Interviewer: The target is a bacterial DNA binding HTH domain-containing protein: MSKKKNIGRNHYQSISKKLFSENKINKEFEARLNLLTLEELISLKLENSAKLVNGKLFGFPIWKTSNLIFKDSLIKFALSATKSHKEAANLLGLTLQELKIFIRKYKVNEQLE

The starting nanobody, numbered sequentially: QVQLQESGGGLVQAGGSLRLSCAASGRTSSIKAMGWFRQAPGKEREFVAAILSIADYTYDADSVKGRFAISRDNAKNTVYLQMNSLKPEDTAVYYCAAATEYIFIVAGRFYPYWGQGTQVTVSS

A model of the two together, with the target as the first chain:
């Protein structure tokens, strides 16, 4: 029995495929990435980004916006890694209804990117 | 490359309202935030408001909080700045900017793309 269609709702592109196509990463980068813990990667990226503002670190709503960024990334990961919203919710430890609310709240399908 | 075009500036009396628009074109898929900055004569450019692509989260500078509101129209890649209860100290050139990062959204250095600016003049 052939599977008709299951991909329409979880069309989200794998982040690695996207970044490869944009020439932002390669195999060597991914190997080095595996040497870092998640918190090390986050801390390193924050530190490098802070260098770009050259001492103007205050007045940013980092505490709130970091939560938004991380949850958005989690939702996108779950959608790219699964075939249905139900599976994505299970992966995230959410109910299906909760996931649908978060997809709408974060505007995952409507972002400017 | 991203191109930004502001519109909607002009002369308005104190207490009045004005709505600025900023249309983005080009490689807009890289944009993570859009914001408004302003520069009055003899002053440094300052942050006014920004909207993130995530959740349409908005953040306003204290000087305009409650009076200005940033919003966007996803279908048109357009961001708006609704300015109400305008004061003479709001007189400035207003610039639209677009950033490829979410962190430090009040810092102009994170915005690689800028519009040409539109003059807003508030008379007393």
């Amino acid at each position: 029995m052939s599977k008709k269609k299951n991909i329409g709702r979880n069309h989200y592109q794998s982040i690695s495929k996207k970044l490869f196509s944009e020439n932002k990463i390669n195999k060597e980068f991914e190997a080095r990435l595996n040497l870092l813990t998640l918190e090390e990667l986050i801390s390193l990226k924050l530190e490098n980004s802070a260098k770009l503002v050259n001492g103007k670190l205050f007045g940013f709503p980092i505490w709130k916006t970091s939560n938004l960024i991380f949850k958005d990334s989690l939702i996108k990961f779950a959608l790219s890694a699964t075939k249905s919203h139900k599976e994505a919710a299970n992966l995230l430890g959410l109910t299906l209804q909760e996931l649908k609310i978060f997809i709408r709240k974060y505007k995952v399908n409507e972002q400017l990117e | 490359q991203v191109q930004l075009q502001e519109s909607g500036g002009g002369l308005v009396q104190a207490g009045g309202s004005l709505r600025l628009s900023c249309a983005a074109s080009g490689r807009t898929s890289s944009i993570k935030a859009m914001g408004w900055f302003r520069q009055a004569p003899g002053k440094e450019r300052e942050f006014v408001a920004a909207i993130l692509s995530i959740a349409d989260y908005t953040y306003d500078a204290d000087s305009v909080k409650g009076r200005f509101a940033i919003s966007r129209d996803n279908a048109k890649n357009t961001v708006y700045l609704q300015m109400n209860s305008l004061k003479p100290e709001d007189t400035a050139v207003y610039y639209c900017a677009a950033a490829t990062e979410y962190i430090f959204i009040v810092a102009g250095r994170f915005y690689p793309y800028w519009g040409q600016g539109t003059q807003v003049t508030v008379s007393s």

Designer: Every structure and outcome here is a prediction, not a laboratory measurement.

Interviewer: Binder Ala55 packs against target Tyr106 and shares a backbone hydrogen bond with it; Asp56 salt-bridges target Lys107. Ala55Gly + Asp56Glu: keep, cut, or indifferent?

Designer: Cut; predicted binding worsens. Neither new residue holds a steady contact. A floppier backbone and longer acid may unsettle CDR2.

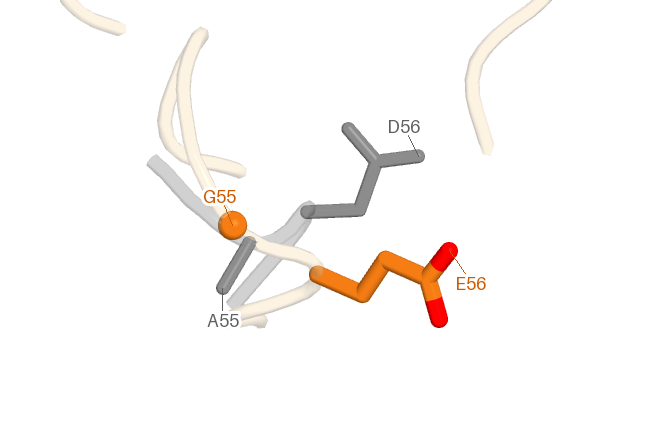
Ala55Gly + Asp56Glu, with old side chains gray and new ones orange; target residues, blue elsewhere, are too distant to appear. Only one of the repeated predictions is pictured each time, with dashes for its possible hydrogen bonds; the text follows the consensus of the predictions, so the two can differ.

Interviewer: Binder Ile54 packs against target Leu68, Ile69, Asp72 and Tyr106, and Tyr59 against target Pro61. If the template, our best design so far, acquires Ile54Tyr + Tyr59Glu, where does binding move?

Designer: Sharply downward, in the prediction. No reliable pose emerges. Tyrosine may crowd isoleucine's niche, or glutamate may cover the proline poorly.

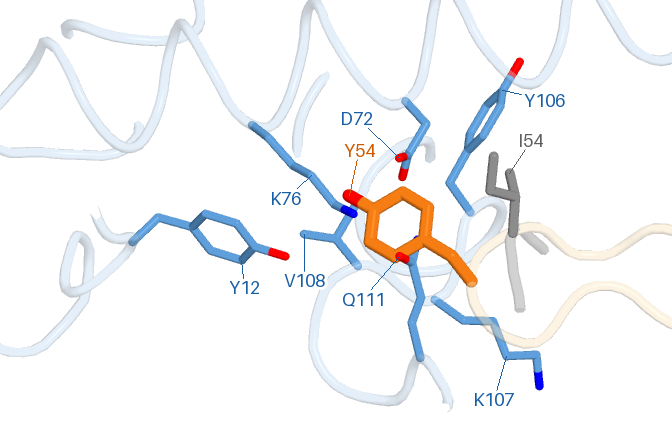
Ile54Tyr overlaid on the template's pose, near target Asp72 and Tyr106.

Interviewer: Binder Lys32 sits near like-charged target Lys18, and Tyr57 lies against target Lys64, Thr65 and Leu68. What should Lys32Val + Ile54Glu + Tyr57Phe do?

Designer: It's expected to diminish binding greatly. The placement becomes uncertain. Putting an acid into Ile54's largely greasy niche, beside target Asp72, plausibly outweighs any repulsion relieved.

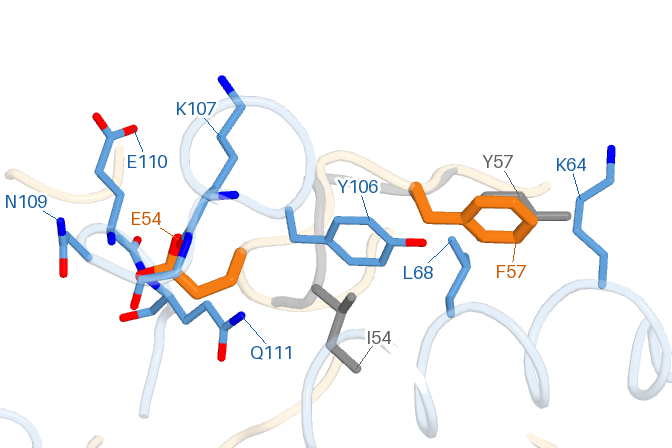
Ile54Glu + Tyr57Phe overlaid on the template's pose, near target Lys64, Leu68 and Tyr106.

Interviewer: Binder Ser53 grazes target Tyr106 and Gln111, while Ala55 rests on that tyrosine. Up, down, or flat after Ser53Lys + Ala55Gly?

Designer: Predicted flat, so the template stays. Lys53 meets target Gln111 and salt-bridges Glu113; Gly55 keeps the backbone bond but loses the packing. Gains and losses may cancel.

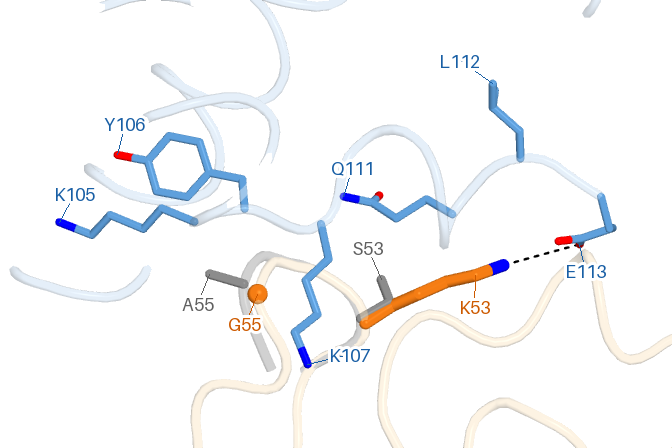
Ser53Lys + Ala55Gly near target Tyr106, Gln111 and Glu113.

Interviewer: Binder Ser29 touches target Glu113, and Tyr59 covers target Pro61. Should Ser29Thr + Tyr59Asn leave binding intact, or change it?

Designer: Change it, much for the worse, by prediction. No convincing pose forms. Both designs replacing Tyr59 lose their pose, hinting that its ring matters, though neither isolates it.

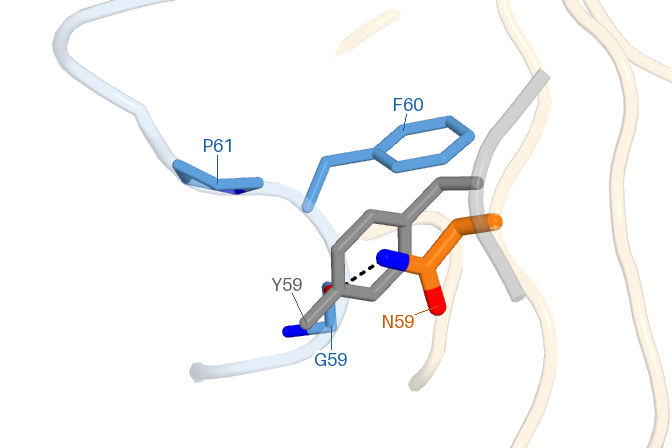
Tyr59Asn near target Gly59, Phe60 and Pro61.

Interviewer: Binder Leu52 skims target Thr65, Ala107 touches target Val53, and Arg109 target Asn54. Your call on Leu52Phe + Ala107Asn + Arg109Glu?

Designer: Keep; predicted binding improves, making this the template. Phe52 packs against target Phe60 and Thr65. Asn107 reaches target Lys56, and Glu109 forms a salt bridge with it. Fuller packing and complementary charge could both contribute.

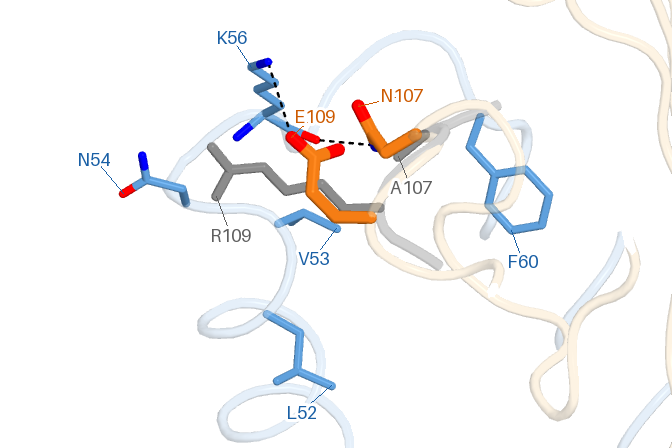
Ala107Asn + Arg109Glu near target Val53, Asn54 and Lys56.

Interviewer: Binder Ile54 occupies its niche by target Leu68, and Ile103 has been touching target Leu46. Which way with Ile54Asp + Ile103Asn?

Designer: Steeply downward, the prediction says. The pose shifts, both new residues make only glancing contacts, and Ala55's backbone bond disappears. Short polar groups probably can't replace hydrocarbon packing here.

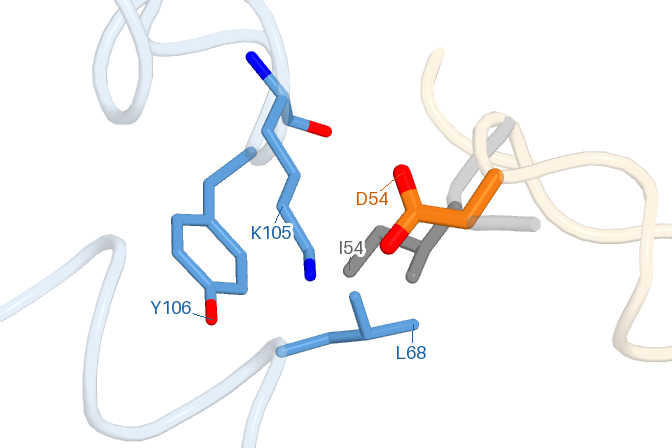
Ile54Asp near target Leu68, Lys105 and Tyr106.

Interviewer: Binder Thr28 hydrogen-bonds to target Glu113's backbone, and Ala55 to target Tyr106's. What's the expected effect of Thr28Asn + Ala55Asp?

Designer: Weaker binding is expected. Asn28 has no stable contact. Asp55 meets target Leu68 and salt-bridges Lys105, but gives up Tyr106. The new charge pair apparently doesn't repay the lost bonds.

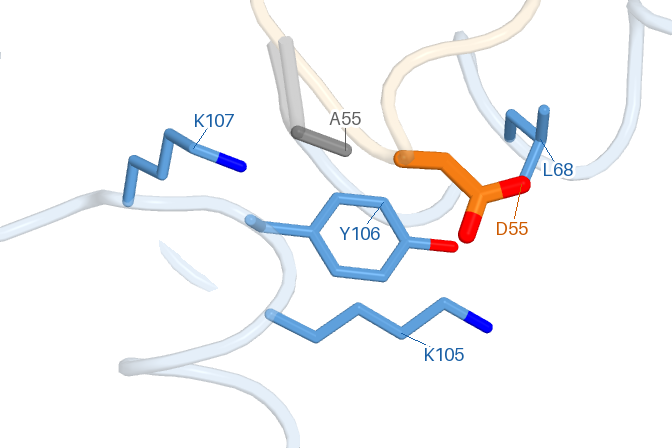
Ala55Asp near target Leu68, Lys105 and Tyr106.

Interviewer: Binder Ile105 rests on target Phe60, and Ile54 by target Leu68 and Asp72. Ile54Glu + Ile105Thr: up, down, or flat?

Designer: Predicted far down, with no dependable pose. Again an acid at 54 likely suits its surroundings badly, and threonine offers the target's ring less hydrocarbon.

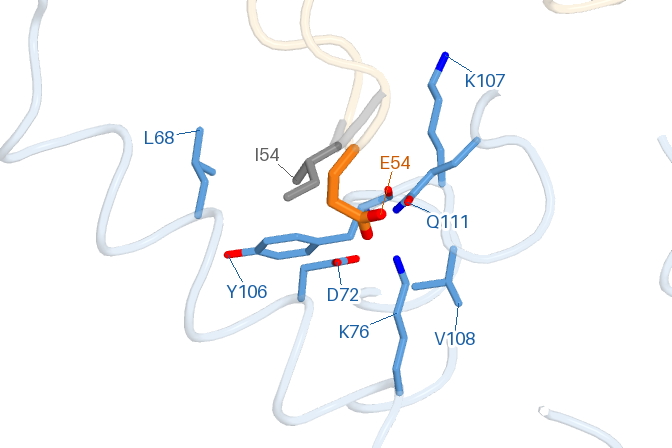
Ile54Glu overlaid on the template's pose, near target Leu68, Asp72 and Tyr106.

Interviewer: Binder Ser53 now contacts target Gln111, and Tyr57 spans target Lys64, Thr65 and Leu68. Does Ser53His + Tyr57Glu change binding?

Designer: For the worse, as modelled. His53 finds no lasting partner, Glu57 retains only target Leu68, and Ala55's backbone bond goes. A broad ring seems to cover this helix better than an acid.

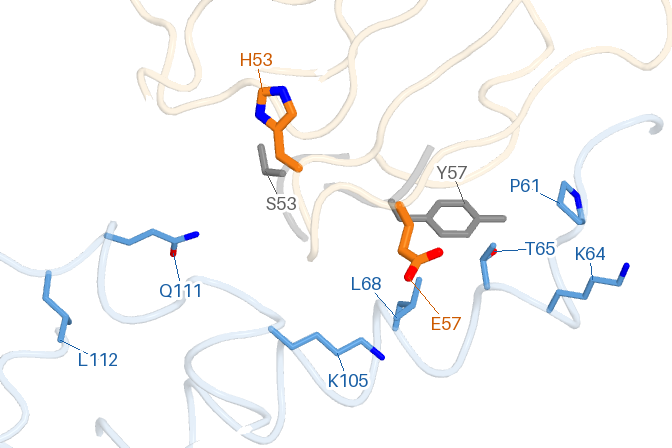
Ser53His + Tyr57Glu near target Lys64, Leu68 and Gln111.

Interviewer: Binder Ser29 touches target Glu113, and Val106 target Gly59 and Phe60. Keep or cut Ser29Gln + Val106Trp?

Designer: Cut; computed binding worsens. Trp106 adds target Lys56 and Phe58, hydrogen-bonding to the latter's backbone, but Gln29 only brushes Glu113. Binder Asn107 loses its packing on target Lys56, so tryptophan may be displacing a neighbor.

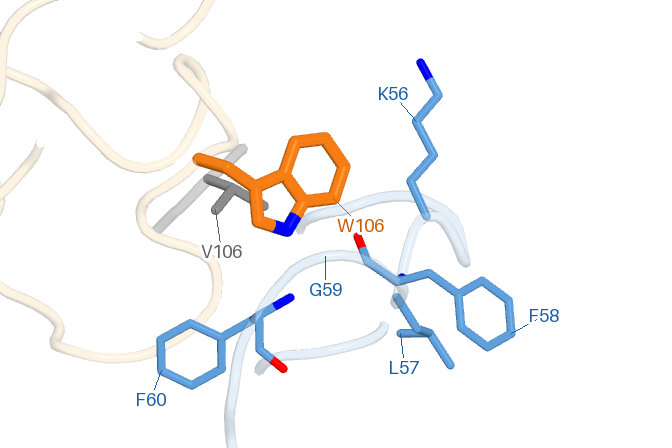
Val106Trp near target Lys56, Phe58 and Phe60.

Interviewer: Binder Ile31 grazes target Leu112, and Phe110 lies on target Leu52 and Val53. Where would Ile31Thr + Phe110Pro take binding?

Designer: Upward, most likely; this becomes the template. Thr31 remains marginal, Pro110 holds target Val53, and binder Glu109 gains packing on target Leu52 and Val53. Proline may brace CDR3, though neither swap is isolated.

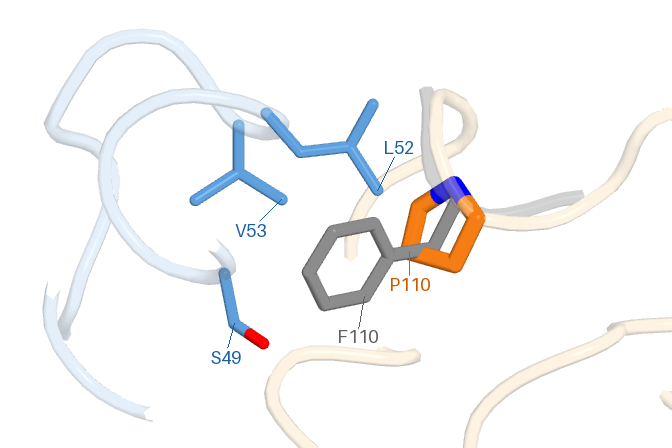
Phe110Pro near target Ser49, Leu52 and Val53.

Interviewer: Binder Ile103 now contacts target Ser49 and Phe60, and Ile105 that same ring. Glu109 bonds to target Asn54 and Lys56. What do you expect from Ile103Tyr + Ile105Trp + Glu109Leu?

Designer: Much weaker predicted binding. The pose shifts: Tyr103 moves to target Leu46 and Ile69, Trp105 to target Leu57 and Ile62, and Leu109 keeps only target Val53. The rings may be too bulky, and leucine cannot make glutamate's polar bonds.

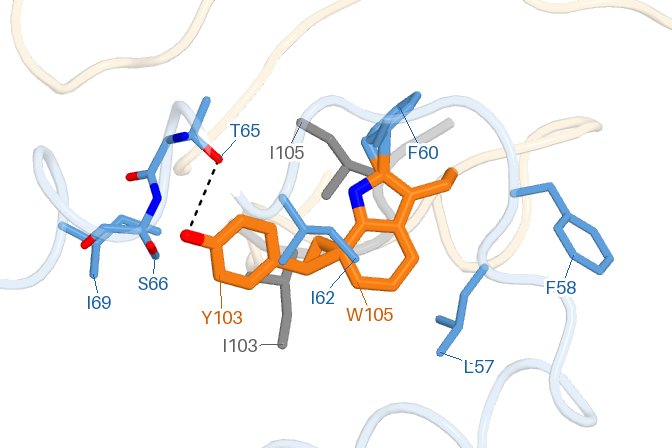
Ile103Tyr + Ile105Trp near target Leu57, Phe60, Ile62 and Ile69.

Interviewer: Binder Ile103 sits by target Ser49 and Phe60, while Gly108 has no steady partner. Up, down, or flat after Ile103Leu + Gly108Tyr?

Designer: Predicted up, giving a new template. Leu103 packs against target Leu46, Ser49 and Ile62, and binder Phe104 regains target Phe60. Tyr108 just brushes target Lys56. Leucine's different branching may fit better, though tyrosine could contribute.

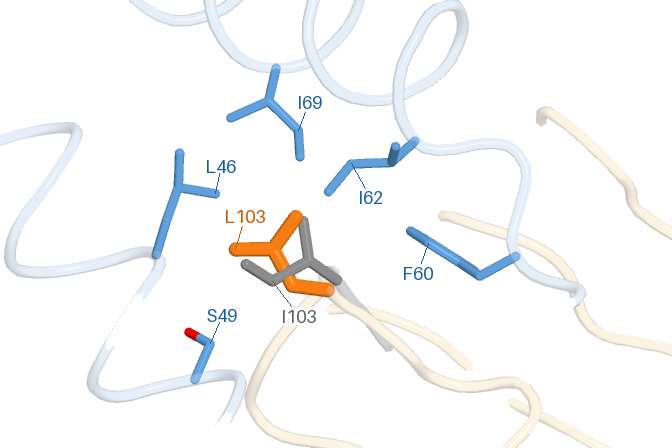
Ile103Leu near target Leu46, Ser49 and Ile62.

Interviewer: Binder Ser53 contacts target Gln111, Asp56 pairs with target Lys107, and Leu103 lies by target Leu46 and Ile62. Does Ser53Tyr + Asp56Glu + Leu103Lys leave binding intact?

Designer: No, predicted binding falls steeply. No trustworthy pose remains. Burying lysine's charge is a likely cost, though both CDR2 swaps could also hurt.

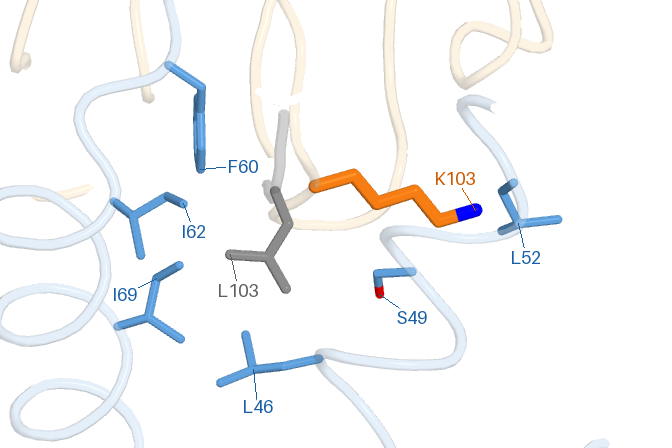
Leu103Lys near target Leu46, Phe60 and Ile62.

Interviewer: Binder Ala55 meets target Tyr106, and Tyr102 target Ile69. Phe104 nestles among target Ser49, Ala50, Val53, Leu57, Phe60 and Ile62. Your call on Ala55Gly + Tyr102Leu + Phe104Asn?

Designer: Cut; predicted binding is far worse. Gly55 keeps its backbone bond and Leu102 still touches target Ile69. Asn104 hydrogen-bonds to target Ser49's backbone but packs only against Val53 and Leu57. Underfilling that hydrophobic pocket is the likeliest cause.

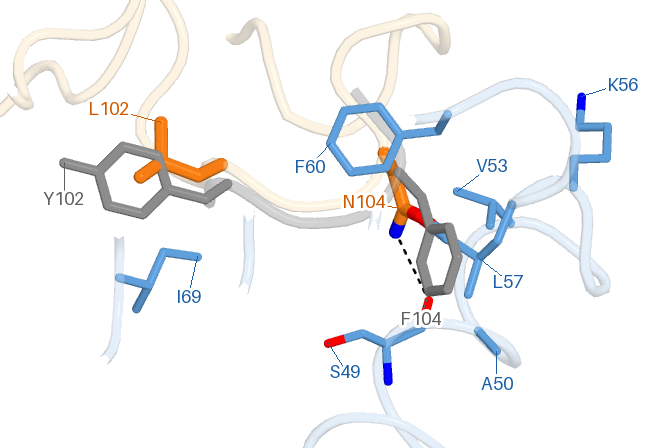
Tyr102Leu + Phe104Asn near target Ser49, Val53, Leu57 and Ile69.

Interviewer: Binder Asn107 hydrogen-bonds to target Lys56's backbone, Glu109 bonds to target Asn54 and Lys56, and Pro110 rests on target Leu52 and Val53. Which direction with Asn107Met + Glu109Trp + Pro110Ile?

Designer: Far downward, most likely. Met107 and Trp109 pack against target Val53 and Lys56, and Trp109 bonds to target Leu52's backbone, but the earlier polar links vanish and Ile110 hardly engages. This loop seems to need polar partners more than bulk.

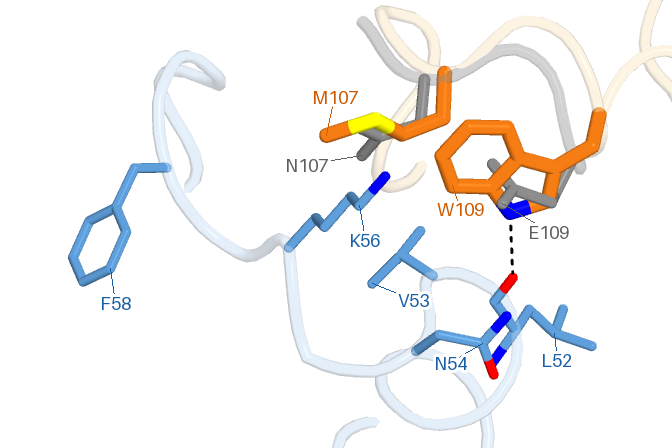
Asn107Met + Glu109Trp near target Leu52, Val53, Asn54 and Lys56.

Interviewer: Which design comes out best?

Designer: The one carrying Ile31Thr + Leu52Phe + Ile103Leu + Ala107Asn + Gly108Tyr + Arg109Glu + Phe110Pro. It has a confidently modelled interface and far better predicted binding than the start.

Its sequence: QVQLQESGGGLVQAGGSLRLSCAASGRTSSTKAMGWFRQAPGKEREFVAAIFSIADYTYDADSVKGRFAISRDNAKNTVYLQMNSLKPEDTAVYYCAAATEYLFIVNYEPYPYWGQGTQVTVSS

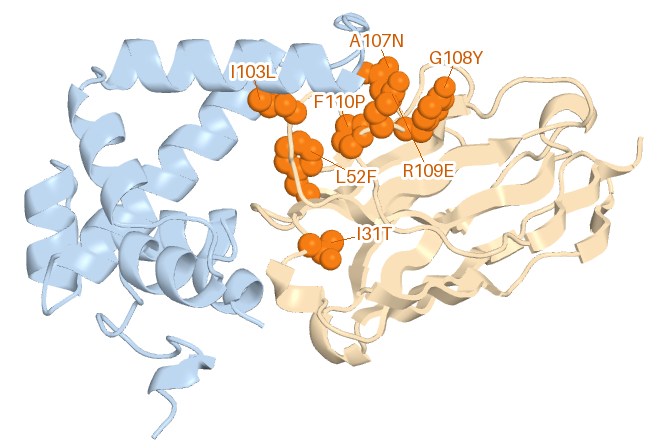
The final complex, target pale blue and binder pale orange, with changed side chains as orange spheres.

Interviewer: So what does this target want?

Designer: The predictions favor a hydrophobic center with polar edges, though swaps always come in groups, so individual roles are inferred. In the binder's CDR3, that means aromatic Phe104 filling the pocket, with moderately sized aliphatic residues at 103, 105 and 106. Asn107 and Glu109 complement the target's Asn54 and Lys56, with compact Pro110 alongside.

In CDR2, they favor Ile54 against the target's Leu68 and Ile69, rings at 52, 57 and 59, small Ala55 bonded to target Tyr106, and Asp56 paired with target Lys107.

They disfavor charged or short polar groups at binder positions 54, 103 and 104, oversized rings in the CDR3 center, and trading established contacts for a new salt bridge or extra bulk.